User: Which surface of the copper chaperone PCu(A)C from Comamonadaceae does this minibinder cover?

Target, possibly one domain of the protein: MASLLAICACGLAIAQNVTISKPWARATVQGQKAAGVFMDLSAAVGTRLVSASSPVAAFGQVHTMRMEGDIMKMQALKEGLELPAGKTVELKPGGFHIMLMDLRIPLQKDSTLPLTLVFMDAKGVESRTEITVPVQAMGQAPHTHTSN

Starting binder: EEEEVFKFIVDAEDIKDALDLAFFKLLDNSNLIGMDSDDIKKVKSYPIAENDVRLHIENDNSSADFRIKIKQEDDEYIVTVSRLR

Modelled complex:
């Protein structure tokens, strides 16, 4: 029970802190069964976004877009998305994003959807965050927030 | 006559999911297809085969027809989207 253990006590509270900002989803059209969800993620201590889910869909995935040769690839990140300490990771159209698959209902403009995010640190400790995501209609991401 | 608009690769569990992702990607590329997905009022799909689907999409001012063709290679799906005349 040495004095060495006392030095690290304050760091444990920060490991679970992920800031989620500017969440939004695009309204769906008739017949659309997959929909993207976008946001900014910032973790004070490095972690991973390992899953996303909502009752509006059968399941969710975290995706990336990357070049494979001359062809763009939409790839599911089976191991999750790294969130490096102190950096904002953007989930945006054409980049990283959450995909809700096999939608149970259409996503209507000006509505909201509940979304559960699961994060996991290097020690395998999970944390869960529930957010409400506004559904946008006009193909525009939420406009730039006014700085204070 | 067909004109290829884009081609991409998608991870998917099966061809149904690949089609759903292809449709999502088509709508996400509204700048390339000349139609804003937020304005779409009508969508009709006409399957030719499990991996080959024609789509009719229209808004208040215009319409467009597309064909989604999917080829499976191992655990990847190669998606080709073409505009039809």
């Amino acid at each position: 029970m040495a004095s060495l253990l006392a030095i690290c006590a304050c760091g444990l509270a920060i490991a679970q802190n992920v800031t989620i900002s500017k969440p939004w989803a695009r309204a769906t059209v008739q017949g659309q069964k997959a929909a993207g969800v976008f946001m900014d993620l910032s973790a004070a201590v490095g972690t991973r976004l390992v899953s996303a889910s909502s009752p509006v869909a059968a399941f969710g995935q975290v995706h990336t877009m990357r070049m494979e040769g001359d062809i763009m690839k939409m790839q599911a990140l089976k191991e999750g998305l790294e969130l490096p300490a102190g950096k904002t990771v953007e989930l945006k159209p054409g980049g990283f994003h959450i995909m809700l698959m096999d939608l149970r209902i259409p996503l209507q403009k000006d509505s909201t959807l509940p979304l559960t995010l699961v994060f996991m640190d290097a020690k395998g400790v999970e944390s869960r965050t529930e957010i409400t995501v506004p559904v946008q209609a006009m193909g525009q991401a939420p406009h730039t927030h006014t700085s204070n | 006559e067909e004109e290829e608009v884009f081609k991409f690769i998608v991870d998917a569990e099966d061809i149904k999911d690949a089609l759903d992702l292809a449709f999502f990607k088509l709508l996400d590329n509204s700048n390339l297809i000349g139609m804003d997905s937020d304005d779409i009022k009508k969508v009709k799909s006409y399957p030719i085969a499990e991996n080959d689907v024609r789509l009719h999409i229209e808004n208040d001012n215009s319409s467009a027809d597309f064909r989604i063709k999917i080829k499976q290679e191992d655990d990847e799906y190669i998606v080709t989207v073409s505009r039809l005349r």

Expert: It covers a methionine-rich strand surface, including target M72, M74, M99 and M101, and the loop from V29 to K33. The binder's first strand pairs with the backbone of target M72 and M74, while its first helix lies across the surface. All structures and binding outcomes here are computed predictions, with nothing measured experimentally.

User: The first mutant has F24->Y and D28->E in that helix. F24 rests on target A34, A35, G36, M74 and M99, and D28 forms a salt bridge with target R26. Does it outperform the starting design?

Expert: Yes, it is predicted to, and it becomes the baseline. Y24 keeps the same partners, while E28 only grazes target R26, P93 and G94. Binder K16 gains a salt bridge to target D102, and binder L27 reaches target V29. Tyrosine preserves a ring that seems suited to this patch of small residues, but neither replacement can be credited alone.

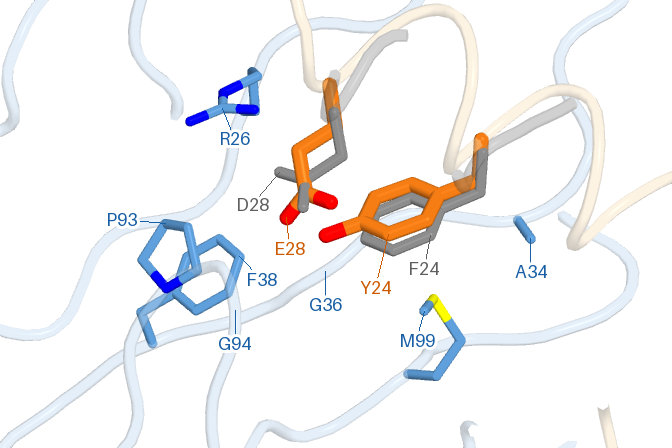
F24->Y and D28->E near target R26, A34, G36 and M99, with old side chains gray, new ones orange and target residues blue. Each close-up shows one of several predicted models, with close polar atoms joined by dashes; only those that persist from model to model count as bonds in the text.

User: I9, in the pairing strand, touches target E68, I71 and K73, and helix residue K25 touches target M74. Does I9->Q with K25->I retain, exceed or fall short of the baseline's binding?

Expert: It falls short in the prediction. Q9 keeps the backbone pairing but loses target E68 and I71, while I25 still meets target M74. A polar amide may cover the nonpolar I71 poorly.

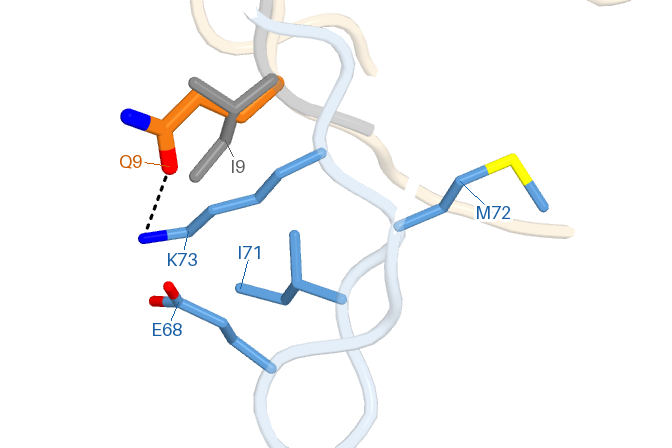
I9->Q beside target E68, I71, M72 and K73.

User: R54 and I57, in the binder's third strand, have no lasting target contact. Is the mutant with R54->L and I57->L a stronger binder?

Expert: No, it is predicted to be far weaker. Neither leucine engages the target, and small shifts elsewhere do not explain the drop. An effect on the binder's own fold is possible.

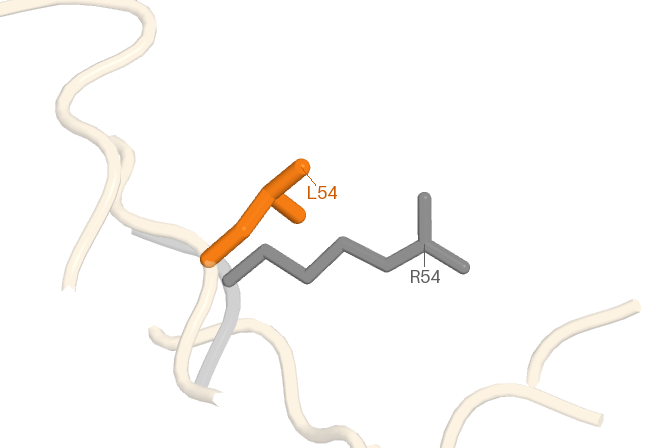
R54->L, with no target residue near enough to draw.

User: In the first strand, F8 brushes target I71 and M72, and V10 leans on target M74. With F8->L and V10->R, does the binder hold on any differently?

Expert: Yes, its modelled hold weakens. L8 remains marginal, and R10 hydrogen-bonds to target Q61 and H63. However, binder D11 loses its backbone bond to target M74 and its salt bridge to target K73, so disturbed strand pairing may outweigh the new bonds.

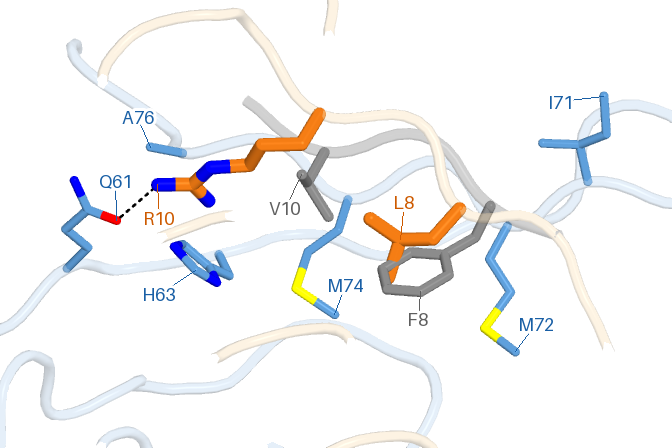
F8->L and V10->R near target Q61, H63, M72 and M74.

User: Loop residue D11 contacts target K73, M74 and Q75, and helix residue F23 covers target V29, G31 and Q32. Does D11->E with F23->I outperform the baseline?

Expert: No, they are predicted to perform alike, so the baseline stays. E11 adds a hydrogen bond to target Q75, while I23 only skims target Q32. Either the ring is dispensable or the changes offset each other.

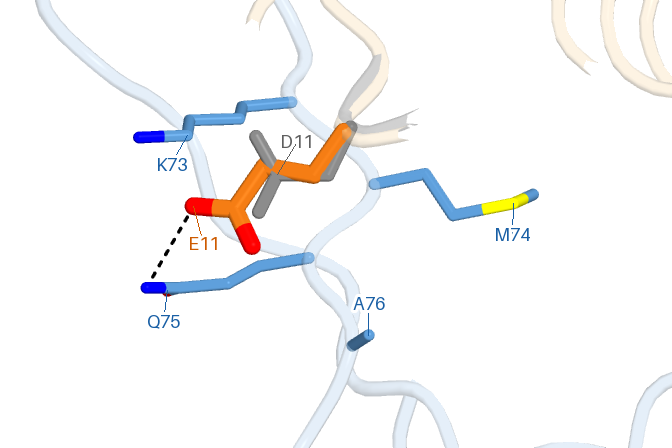
D11->E beside target K73, M74 and Q75.

User: Helix residue L21 nestles among target H63, M74, M99 and M101. E76, in the fifth strand, pairs with target K73 near the like-charged target E68. Does L21->I with E76->P match, exceed or fall short of the baseline?

Expert: Its computed binding falls short. I21 loses target H63 and M99, and P76 makes no lasting contact. Branching nearer the backbone may fit this site less well, though proline could also disturb its strand.

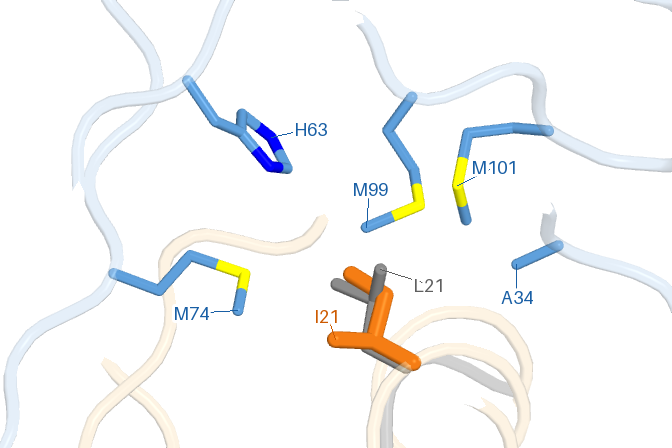
L21->I among target H63, M74, M99 and M101.

User: L21->R changes that same leucine, and V43->A shortens a second-strand residue touching target Q30. Is this a stronger binder?

Expert: No, it is predicted to be much weaker. Its placement is too uncertain for contacts to be read. Putting a charge among methionines is a plausible cause, although V43->A may contribute.

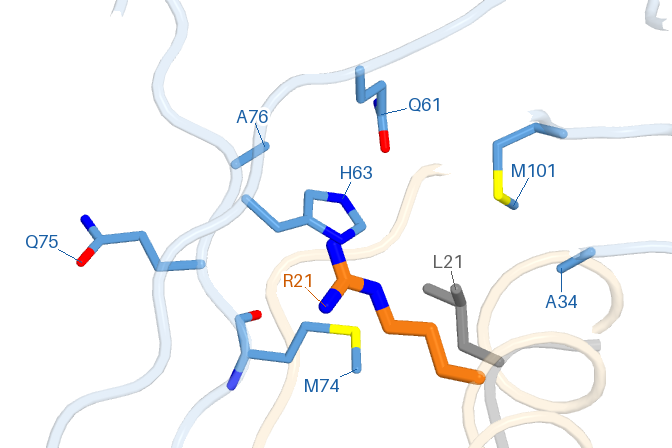
L21->R laid onto the baseline's pose, near target H63, M74 and M101.

User: Loop residue D38 grazes target A137 and M138, and E76 has its salt bridge to target K73. Do D38->E and E76->L change the binder's hold?

Expert: Yes, it is expected to loosen. E38 stays peripheral, and L76 scarcely reaches target K73, which also loses its bridge to binder D11. Leaving that lysine without acidic partners may be the cost, as with E76->P.

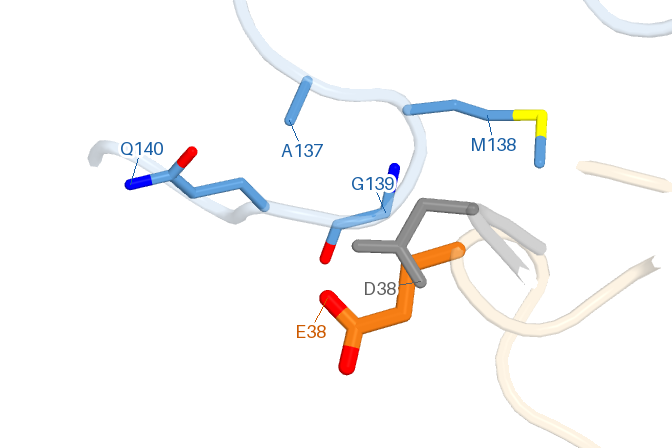
D38->E beside target A137, M138, G139 and Q140.

User: On the helix, D20 lies against target K33, and F23 against target V29, G31 and Q32. Does D20->W with F23->W outperform the baseline?

Expert: No, it underperforms by a wide predicted margin. W20 touches target K33 and D102, while W23 keeps only target G31. The bridge from binder K16 to target D102 disappears. These bulky rings may crowd the helix's seat along the loop.

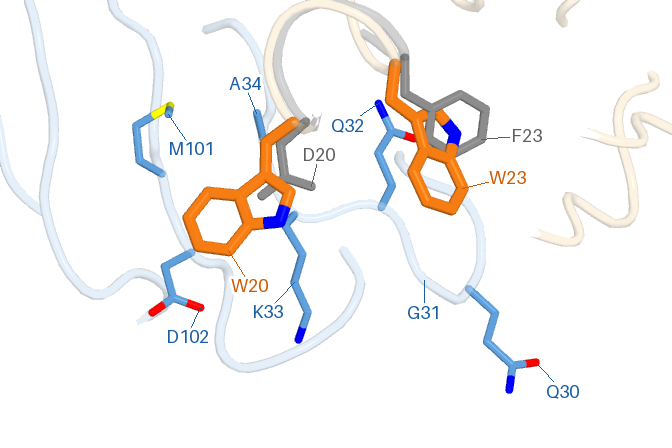
D20->W and F23->W near target G31, Q32, K33 and D102.

User: K16->V replaces the helix lysine paired with target D102, and F23->H alters the ring on the target's V29 loop. Is baseline binding retained, exceeded or missed?

Expert: The prediction falls far short. V16 has no lasting contact, H23 keeps only target Q32, and binder L27 and I40 leave target V29. Losing the charge pair and loop coverage together may explain it.

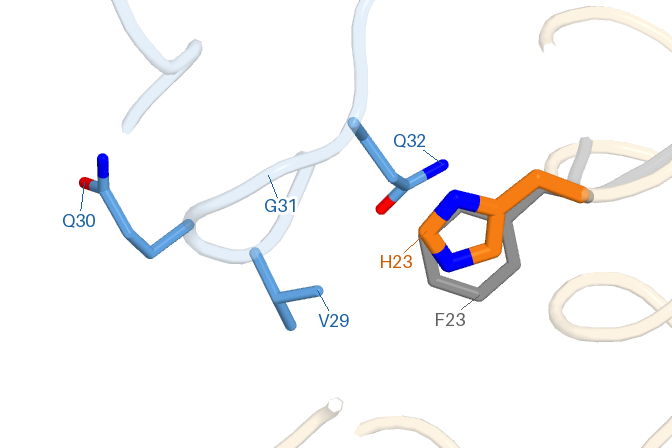
F23->H beside target V29, Q30, G31 and Q32.

User: L21->F enlarges the leucine among the target's methionines, and D38->E lengthens the loop residue near target M138. Is this mutant stronger?

Expert: No, its predicted binding is far weaker. F21 keeps leucine's partners and E38 stays marginal, but binder Y24 loses target M74 and binder D11 loses its bridge to target K73. The contacts hardly explain so large a drop, though the site may prefer leucine's shape.

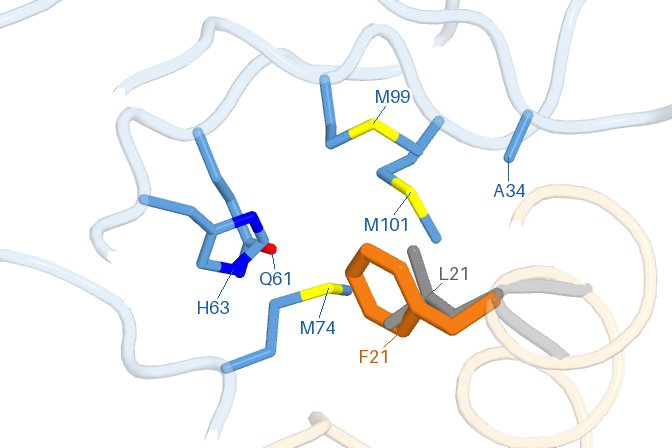
L21->F among target H63, M74, M99 and M101.

User: F23 covers the target's V29 loop, and Y24 covers target A34 through G36, M74 and M99. With F23->H and Y24->V, does the helix hold on differently?

Expert: Yes, the binder loses much of its modelled hold. H23 merely brushes target G31, and V24 reaches only target A34 and M99. Valine is probably too short to span the patch, although histidine may share the blame.

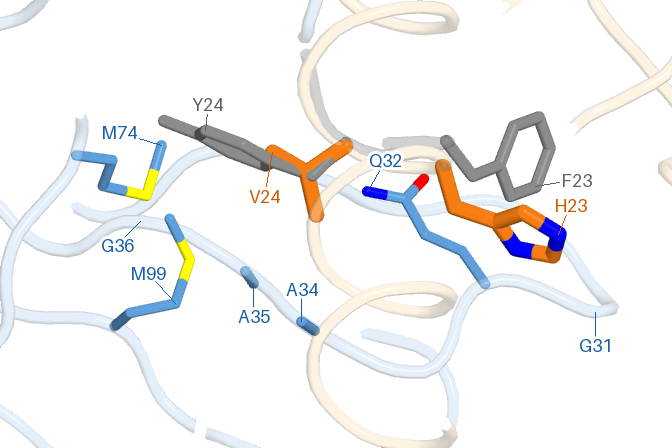
F23->H and Y24->V near target G31, A34, G36 and M99.

User: F23->K replaces that same loop-covering ring, and E28->V replaces a helix glutamate that only skims target R26, P93 and G94. Does this mutant outperform the baseline?

Expert: Yes, it does in the prediction, and both replacements join Y24 in the new baseline. K23 hardly meets the target, but V28 settles against target R26, and binder Y24 now touches and hydrogen-bonds to that arginine. Binder D38 also bonds to the backbone of target M138. Valine may suit the arginine's nonpolar stem and help position it for the tyrosine hydroxyl, though the two replacements are not separated.

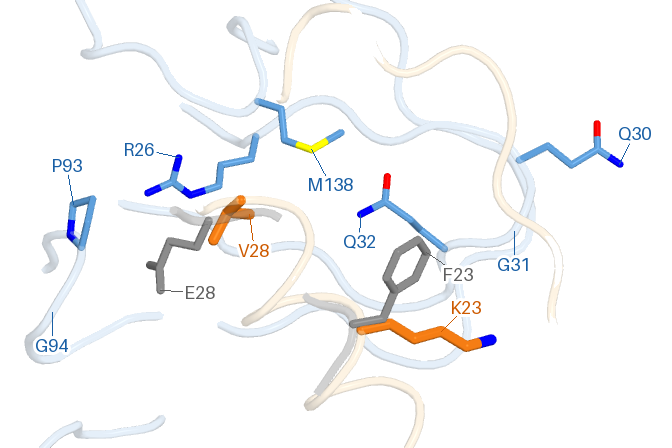
F23->K and E28->V near target R26, G31, Q32 and P93.

User: On the helix, K25 touches target M74, and V28 touches target R26. Does K25->I with V28->E retain, exceed or fall short of this baseline's binding?

Expert: It is predicted to fall short. I25 adds target M65 and E28 forms a salt bridge with target R26, but binder Y24 loses that arginine altogether. The charge pair may be a poor trade for the valine and tyrosine arrangement.

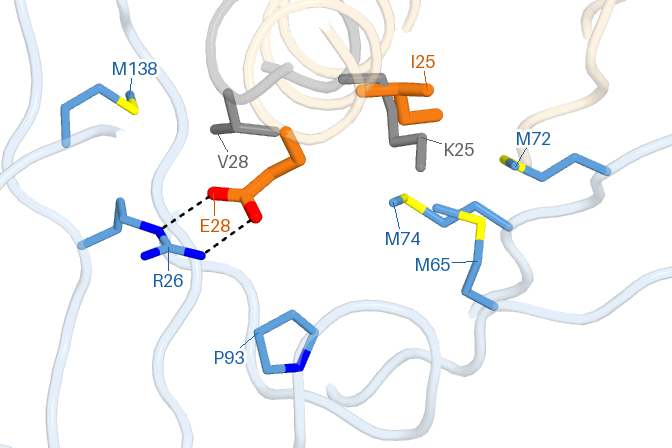
K25->I and V28->E near target R26, M65 and M74.

User: I9 lies against target I71 and K73, while K42, in the second strand, has no lasting target contact. Is the mutant with I9->Q and K42->I stronger?

Expert: No, it is computed to be far weaker, and the binder shifts position. Q9 keeps its backbone bonds but loses target I71, while helix contacts with target K33, M74 and D102 drop away. This again suggests that a nonpolar side chain at binder position 9 helps anchor the strand.

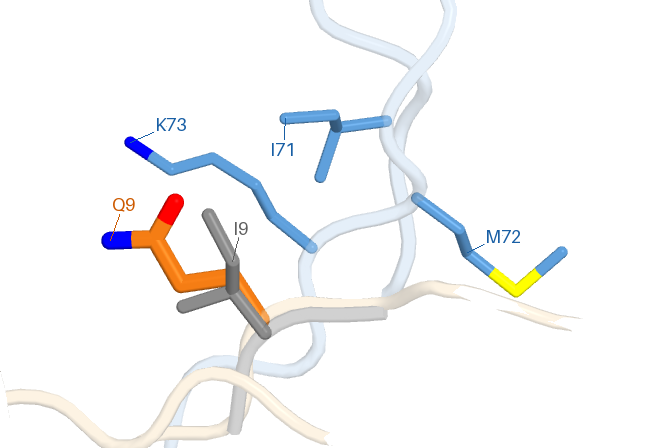
I9->Q beside target I71, M72 and K73.

User: V28 rests on target R26, and binder loop residue S30 has no regular target partner. Do V28->E and S30->R alter the hold?

Expert: Yes, the predicted hold slips. E28 only grazes target R26, F38 and P93, and R30 just reaches target M138 and G139. Binder Y24 again loses target R26, which supports the idea that valine favors that contact.

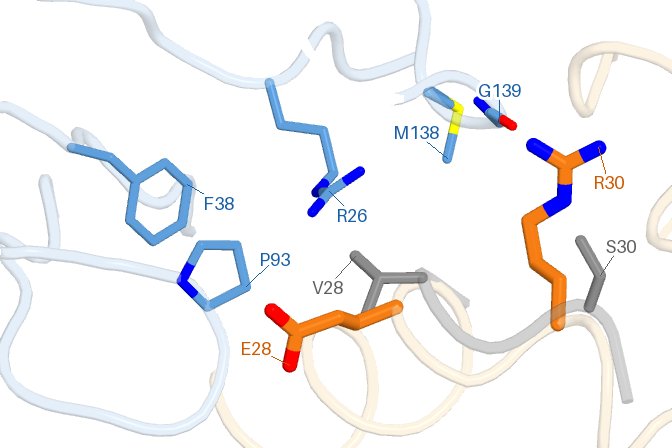
V28->E and S30->R near target R26, F38, M138 and G139.

User: First-strand F8 now touches target M72, while K42 stays clear of the target. Does F8->M with K42->I outperform the baseline?

Expert: No, their predicted binding is alike, and neither replacement is kept. M8 reaches target M72 and M74. Binder K7 gains a backbone bond to target M72 as binder D11 loses its bond to target M74, perhaps an even trade. The tolerance of K42->I here points to I9->Q as the earlier problem.

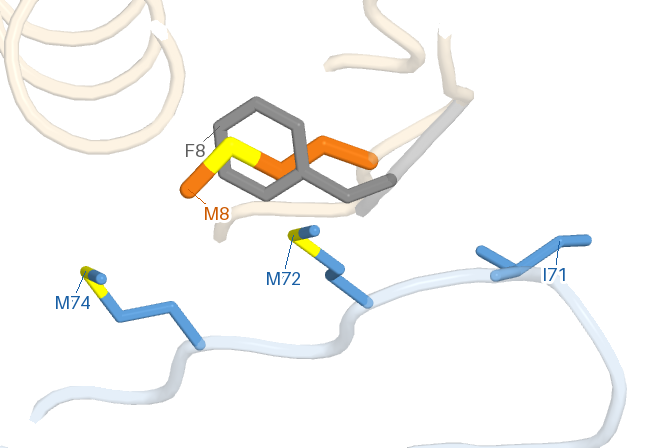
F8->M beside target I71, M72 and M74.

User: D11 bonds to the backbone of target M74 and touches target Q75, while second-strand S45 has no lasting contact. Does D11->E with S45->L retain, exceed or fall short of baseline binding?

Expert: It falls far short in the prediction. E11 gains a salt bridge to target K73 and a hydrogen bond to target Q75, and L45 stays off the target, so the contacts do not explain the loss. Since D11->E is tolerated in an earlier pairing, S45->L is the likelier cause, perhaps through the binder's fold.

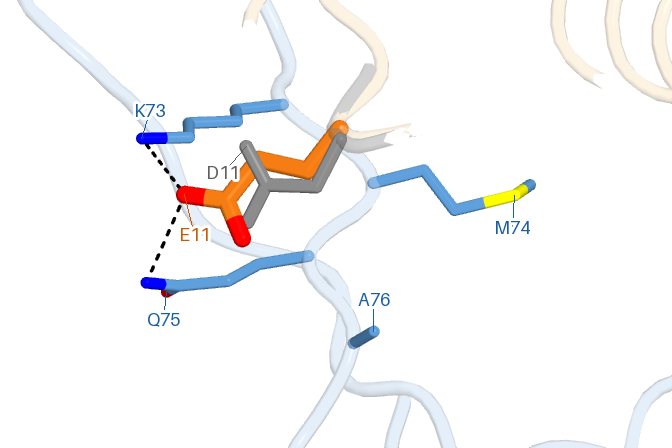
D11->E near target K73, M74, Q75 and A76.

User: Which design is best overall?

Expert: The one carrying F23->K, F24->Y and D28->V relative to the start. It is predicted to bind better than the starting design, with a confidently modelled interface.

Its sequence: EEEEVFKFIVDAEDIKDALDLAKYKLLVNSNLIGMDSDDIKKVKSYPIAENDVRLHIENDNSSADFRIKIKQEDDEYIVTVSRLR

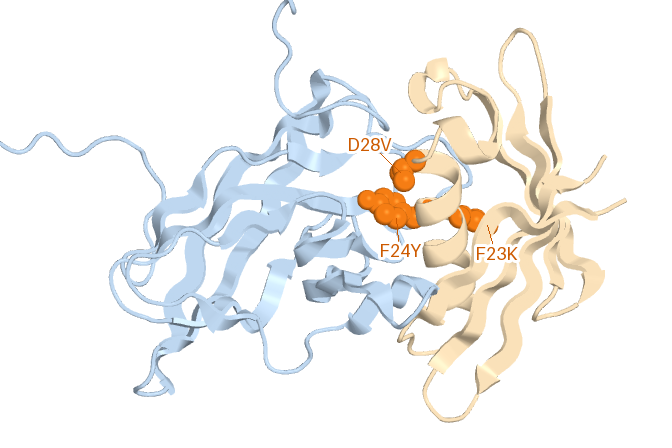
The whole final complex, with the target pale blue, the binder pale orange and side chains that differ from the start as orange spheres.

User: What does this target want from a binder?

Expert: The predictions favor a strand paired with target M72 and M74, with a nonpolar I9 covering target I71. On the helix, they favor L21 among the target's methionines, an aromatic Y24 over target A34 through G36, and a compact V28 that joins the tyrosine against target R26. At the rim, binder K16 and E76 supply charges complementary to target D102 and K73. Binder position 23 need not be aromatic.

Because the replacements come in pairs, individual preferences remain inferences. On the binder, the predictions argue against glutamine at 9, isoleucine, phenylalanine or arginine at 21, a short side chain at 24, glutamate in place of V28, and paired tryptophans at 20 and 23. They also favor caution at binder positions 45, 54 and 57, where leucine replacements accompany large predicted losses despite having no lasting contact with the target.